Side-chain swaps in a nanobody against a metal-binding protein

The target, a metal-binding protein or possibly one domain of it: MTSTSSSLNEKTDRDTAPGVVVYVCRSCRSEADPNADPRTGATLAQAAVALGQAEGVDVRSVNCLANCKRGLSAAVRSADGWSYMFGSLSEDDAADLLVGARLLSSAPDGLMPWRGRPDSLKRGLVARIPPLNFTEET

The starting nanobody, numbered sequentially along its chain: EVQLVESGGGLVQPGGSLRLSCAASGYTSGIIFIGWYRQAPGKGREFVAAIFRSGKTYYADSVKGRFTISRDNSKNTVYLQMNSLRAEDTAVYYCAADHRGTVRDQYWGQGTQVTVSS

Co-folded model of the target and the binder:
Amino acid sequence: MTSTSSSLNEKTDRDTAPGVVVYVCRSCRSEADPNADPRTGATLAQAAVALGQAEGVDVRSVNCLANCKRGLSAAVRSADGWSYMFGSLSEDDAADLLVGARLLSSAPDGLMPWRGRPDSLKRGLVARIPPLNFTEET
Amino acid sequence: EVQLVESGGGLVQPGGSLRLSCAASGYTSGIIFIGWYRQAPGKGREFVAAIFRSGKTYYADSVKGRFTISRDNSKNTVYLQMNSLRAEDTAVYYCAADHRGTVRDQYWGQGTQVTVSS
Repeated sequence: MTSTSSSLNEKTDRDTAPGVVVYVCRSCRSEADPNADPRTGATLAQAAVALGQAEGVDVRSVNCLANCKRGLSAAVRSADGWSYMFGSLSEDDAADLLVGARLLSSAPDGLMPWRGRPDSLKRGLVARIPPLNFTEET
Repeated sequence: EVQLVESGGGLVQPGGSLRLSCAASGYTSGIIFIGWYRQAPGKGREFVAAIFRSGKTYYADSVKGRFTISRDNSKNTVYLQMNSLRAEDTAVYYCAADHRGTVRDQYWGQGTQVTVSS
């Protein structure tokens, strides 16, 4: 029996990670299932978008983040804080990206805290990118 | 095509427990995760918990420590164990499957009512 409700894909009015967007590469392949169709990156992106809609996190699918050799890949971008590039993700890491986004959004120093960060976002960290107007204090 | 049937809802006193079941049938091998969602009167539908094919679990902050999602693969059934229930947990609870290859729509159950009241 199937439901006629489509509430998982229904947009929520609440925003639980204001000022942060998650981008997920849909074209990445994983080493574990390199011939998957759809690609494993598309599966991660689908799950992340669906959970983001339910949890009030802005998640967007992107064709490529130029990191597919270290896939799966995603970026957590902040308007006012640091932005983060991740690789080596798996298709089960969709909700971890949401946790990372909320941690970054609420961080007073604009840095994603290490304490409370999901293991996938510790192991998978490729780089962090300073805010646009960043100036090192001396 | 996937079909989902919830069961286990009912009336319970505050502090009590219920276990909800979500039985999946049909083409279940493509399921990425099964999630529980709830909708209270006058409110939008809210995420509760999810379990991925690997067994990895995630919970909304409002239910952490009180609710546990689990799976019995031999029965194609996902459970939501709800402990320490409160009046604000009163809602219709739905399970939904995010299936590989579907773009925006998911497969949803019919819902089961949970009422927490003295």

All structures and binding changes described here were predicted by a computational model, and none was observed experimentally.

The first design combined D98T and R104A, both in the binder's CDR3. Its complex with the target was predicted to be tighter than that of the starting sequence. D98 had formed a hydrogen bond with Q46, in a target helix, and the threonine packed against that glutamine instead. R104 had only brushed the target's N9, and the alanine made no steady contact. Removing charges that are costly to shield from water may have helped, but the pose also shifted, and neither swap could be credited alone. This design became the parent sequence.

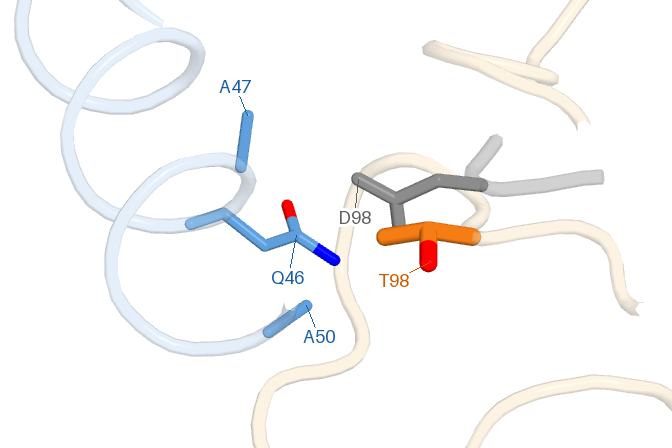
D98T beside the target's Q46, A47 and A50, with the old side chain in gray, the new one in orange and target residues in blue. Only one of the repeated predictions is pictured each time, with dashes for its possible hydrogen bonds; the discussion ignores those that don't recur across predictions.

The next design carried F52Y in CDR2. Given this swap, the model expected greatly diminished binding. The phenylalanine had packed against D92 in a target loop, whereas the tyrosine design could not be placed with confidence. Tyrosine adds only a hydroxyl group, so the site may have lacked room for it or a suitable hydrogen-bond partner. The parent sequence was kept.

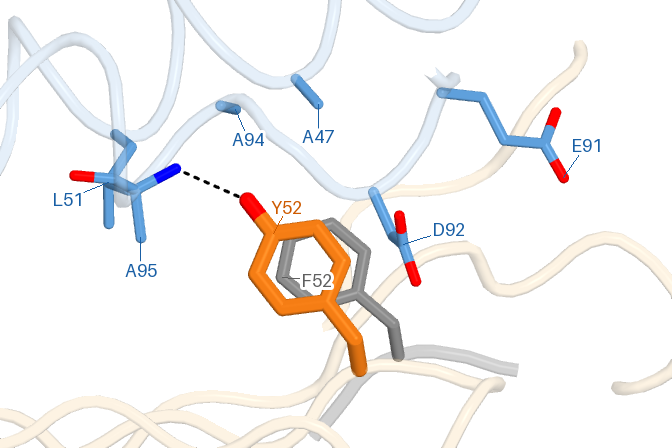
F52Y with the target's A47, L51, E91, D92, A94 and A95.

With G101E in CDR3, the predicted interface was far poorer than that of the parent sequence. The glycine's backbone had been hydrogen-bonded to the target's Q46, but the glutamate made no lasting contact and the binder moved. Glycine permits close approach and backbone angles that other residues resist, and this bond probably depended on one or both. The swap was dropped.

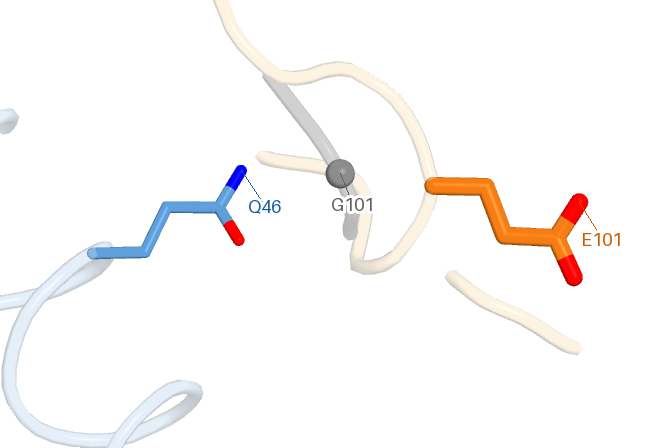
G101E and the target's Q46.

The binder was then altered by I32T in CDR1, and its modelled grip loosened greatly. I32 had rested against T43 and Q46 on the target helix, and no reliable pose emerged with threonine. Threonine retains isoleucine's branching but is smaller and polar, which suggested that nonpolar bulk mattered here. Isoleucine stayed.

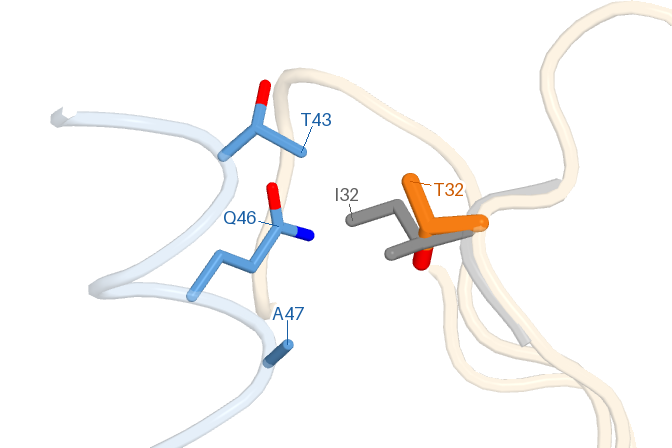
I32T laid onto the parent sequence's pose, with the target's T43, Q46 and A47.

Another design paired F52M and S54T in CDR2. The resulting complex was likely to be much looser than with the parent sequence. Both original residues had engaged the target's D92, F52 by packing and S54 through a hydrogen bond, and the new design's placement was uncertain. Methionine replaces a rigid ring with a flexible chain, while threonine keeps the hydroxyl but crowds it with a methyl group. Either could have been responsible, and neither was retained.

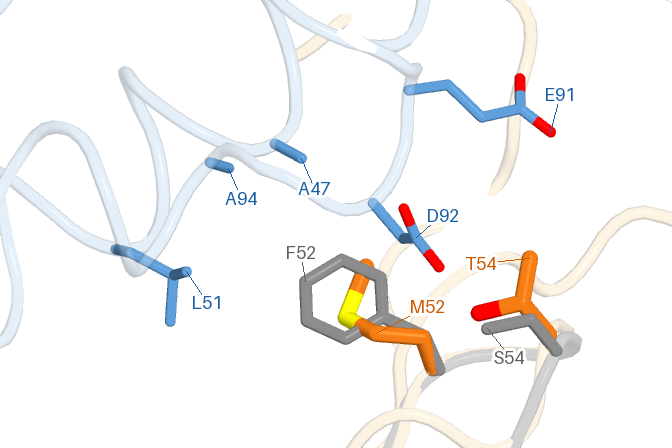
F52M and S54T laid onto the parent sequence's pose, with the target's A47, L51, E91, D92 and A94.

Given I32S in CDR1, the model expected binding to fall sharply. As with threonine, no dependable pose was found. Serine offers even less carbon surface to lay against the target's T43 and Q46, so both results were consistent with a need for a sizeable hydrophobic side chain. The parent sequence was unchanged.

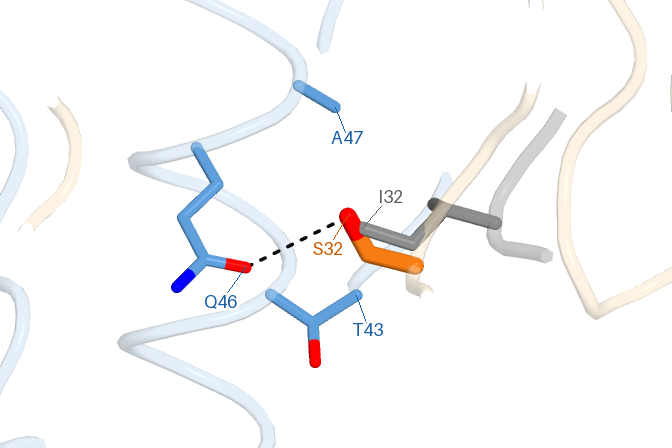
I32S near the target's T43, Q46 and A47.

For D105K in CDR3, the predicted interface was better than that of the parent sequence. Neither the aspartate nor the lysine touched the target steadily, so direct contacts did not explain the gain. The pose shifted, bringing the binder's I32 against the target's A47 and its A104 against Q46, while its H99 lost a backbone hydrogen bond to Q46. The charge reversal may have reshaped the loop or suited the target's acidic surface from a distance. This design became the parent sequence.

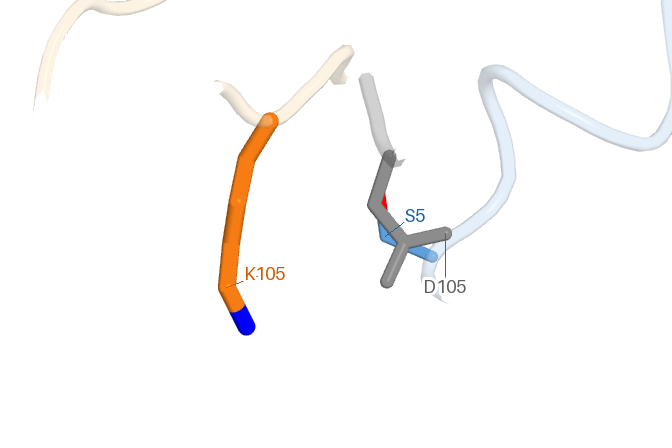
D105K and the target's S5.

The binder next received K56S in CDR2 and Q106M in CDR3, and its predicted hold on the target became far weaker. K56 had packed against the target's D92 and formed salt bridges with D93 and D96, whereas Q106 had only grazed S6, E10 and A50. The model could not settle on a pose for the new design. A short, neutral serine cannot supply those salt bridges, which made it a plausible cause, but a share for methionine could not be excluded. Both swaps were discarded.

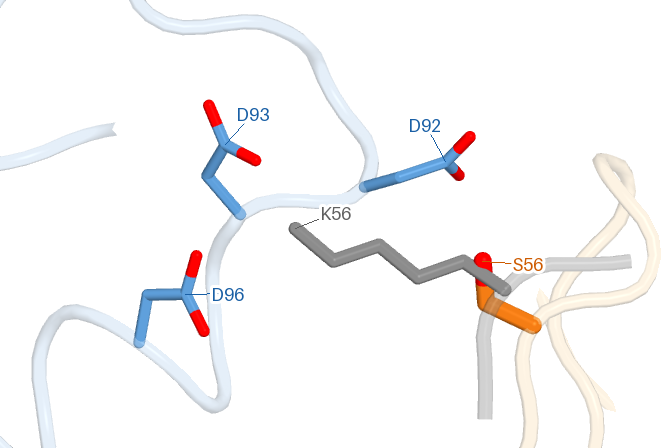
K56S with the target's D92, D93 and D96.

The complex formed by the binder bearing T102G in CDR3 was predicted to be much looser than with the parent sequence. The threonine had scarcely reached the target's Q46, while the glycine made a backbone hydrogen bond to it. In the shifted pose, the binder's R100 also gained a salt bridge with the target's E91, and its I32 lost contact with A47. These contacts did not readily account for the decline. A second glycine beside G101 may have made the loop too flexible, at a cost that new polar bonds could not repay. Threonine was kept.

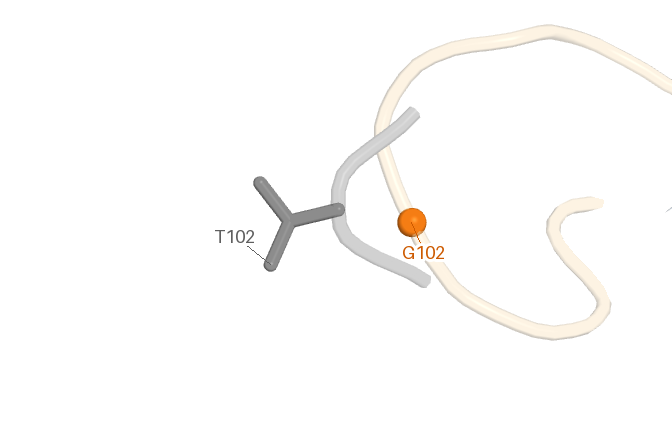
T102G, with no target residue close enough to be drawn.

Given Q106I in CDR3, the model anticipated a large loss of binding. Isoleucine packed against the target's A50, which the glutamine had touched only lightly. The binder shifted, so that its A104 met the target's V49 and its framework residue F47 lost contact with L51. The new local packing may thus have come at the expense of a more valuable hydrophobic contact elsewhere. The swap was not carried forward.

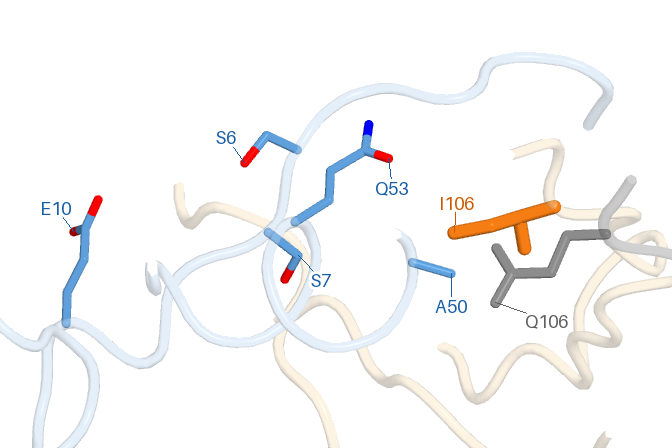
Q106I with the target's S6, S7, E10, A50 and Q53.

With Y58M in CDR2, the computed interface was far worse than that of the parent sequence. Y58 had bridged helical parts of the target, hydrogen-bonding to E55 and R102 while packing on A95. The methionine design yielded no trustworthy pose. Methionine can offer nonpolar surface, but it lacks the rigid ring and hydroxyl that probably let tyrosine do both jobs. The parent sequence stood.

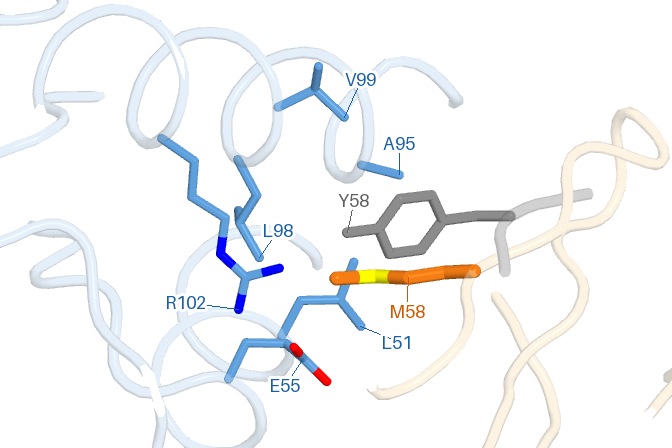
Y58M among the target's L51, E55, A95, L98, V99 and R102.

The same CDR2 position was altered by Y58P, and the binder's expected grip slackened greatly. Proline still packed against the target's A95, but the hydrogen bonds to E55 and R102 were absent and the pose moved. Proline may also have distorted the binder's strand. Together with the methionine result, this suggested that nonpolar contact alone was insufficient, and tyrosine remained.

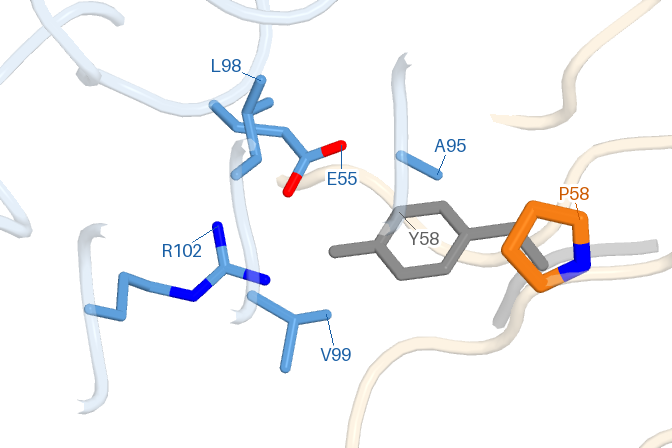
Y58P with the target's E55, A95, L98, V99 and R102.

The binder bearing T98L in CDR3 was predicted to form a tighter complex than the parent sequence. By this stage the threonine made only glancing contact with the target's A50, and leucine packed against both A47 and A50. Alanines leave shallow nonpolar space on a helix face, which the longer side chain probably filled. Elsewhere, the binder's Y58 gained packing against the target's E55, and its I32 gave up contact with A47. This design became the parent sequence.

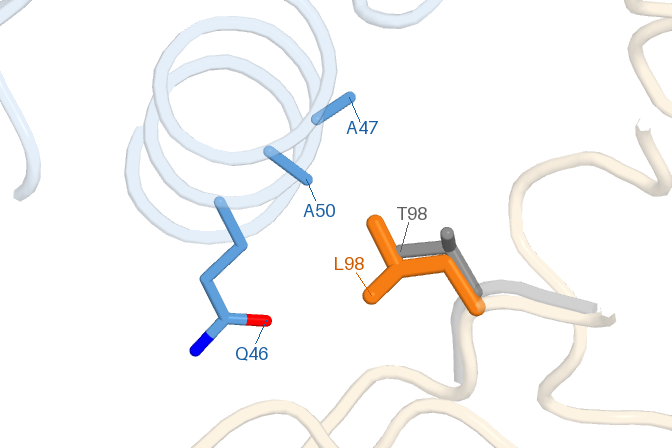
T98L beside the target's Q46, A47 and A50.

Given R100K in CDR3, the model expected essentially unaltered binding. Arginine had packed against P38 in a target loop, and lysine preserved that contact while also reaching T43. Both side chains have a long carbon stem, which may have served equally well against the proline ring. The added contact brought no clear advantage, so arginine was retained.

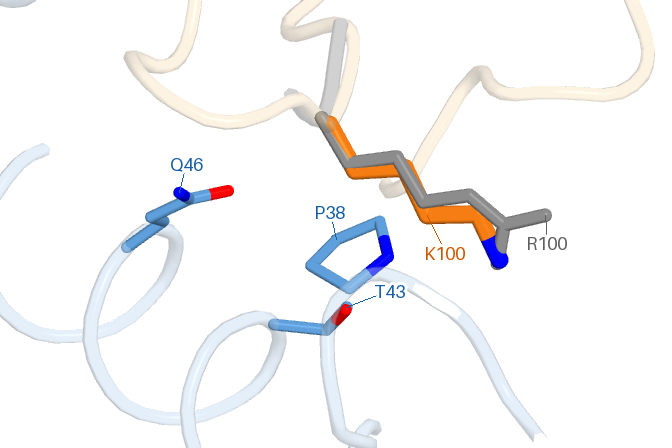
R100K with the target's P38, T43 and Q46.

For F33D in CDR1, the predicted interface was much poorer than that of the parent sequence. The phenylalanine had covered A47 and L51 on the target helix, and the aspartate design could not be positioned reliably. A small charged group would leave that hydrophobic patch uncovered and would be costly to bury against it, which probably explained the result. The swap was set aside.

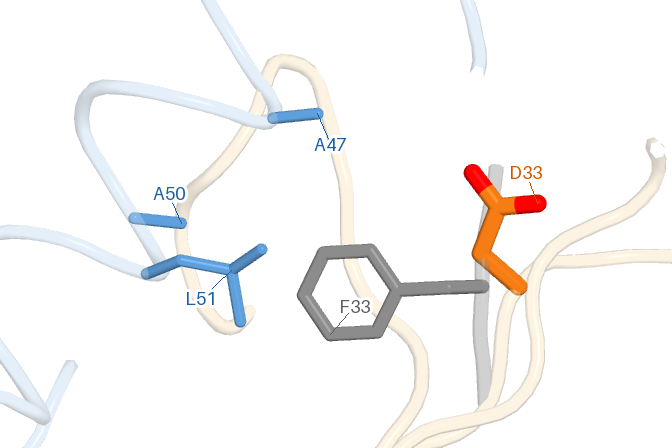
F33D laid onto the parent sequence's pose, with the target's A47, A50 and L51.

The binder was altered by R100H in CDR3, and its modelled grip stayed about as it was. Histidine packed against the target's P38, as arginine and lysine had. Since histidine is shorter and mostly uncharged at neutral pH, the position seemed to need some surface against the proline more than a particular length or charge. The parent sequence was again kept.

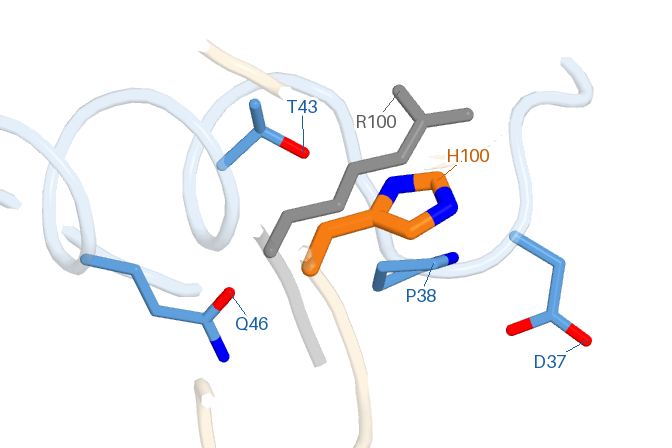
R100H with the target's D37, P38, T43 and Q46.

A further design joined K56S in CDR2 with V103T in CDR3. Its complex was likely to be looser than with the parent sequence. Serine made only faint contact with the target's D92, and the lysine's salt bridges to D93 and D96 were gone. At binder position 103, valine and threonine alike merely skimmed the target's Q46. The lost charge pairing was the likelier cause, in keeping with the earlier design containing K56S, although that swap was never tested alone. Neither swap was adopted.

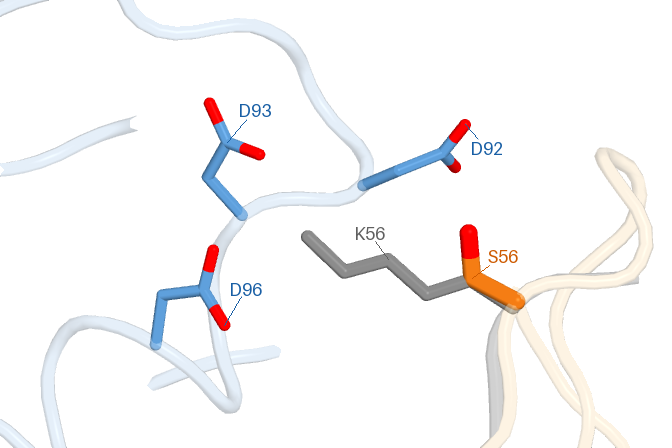
K56S beside the target's D92, D93 and D96.

The best design overall carried D98L, reached by way of threonine, together with R104A and D105K. It was predicted to bind far better than the starting nanobody, with a confidently modelled interface.

Its sequence: EVQLVESGGGLVQPGGSLRLSCAASGYTSGIIFIGWYRQAPGKGREFVAAIFRSGKTYYADSVKGRFTISRDNSKNTVYLQMNSLRAEDTAVYYCAALHRGTVAKQYWGQGTQVTVSS

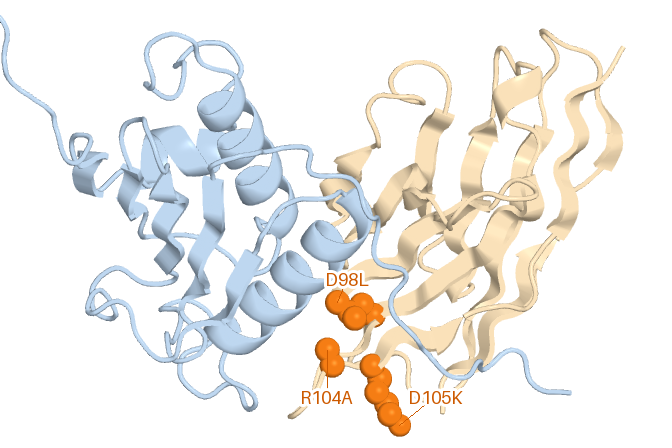
The whole final complex, with the target in pale blue, the binder in pale orange and the side chains that differ from the start as orange spheres.

For this target, the predictions favored hydrophobic cover along the helical surface from T43 to E55. The binder supplied it with I32 against T43, F33 against A47 and L51, L98 against A47 and A50, and F47 against L51, A54 and E55. At the edge of this surface, they favored phenylalanine at binder position 52, between the target's L51 and D92, and tyrosine at 58, where the hydroxyl reached E55 and R102. The target's acidic D92, D93 and D96 appeared to suit the binder's S54 hydroxyl and K56 positive charge, while its Q46 was met by the backbone of G101. Binder position 100 accepted arginine, lysine or histidine against the target's P38, and lysine was preferred to aspartate at 105 despite making no steady contact.

The predictions disfavored small polar or charged replacements at binder positions 32 and 33, an added hydroxyl at 52, and the loss of tyrosine at 58 or, less certainly, lysine at 56. In CDR3 they also disfavored glutamate at 101, glycine at 102 and isoleucine at 106. The last two gained contacts yet lost predicted affinity as the binder shifted, so the model appeared to favor new packing that left the rest of the interface largely in place.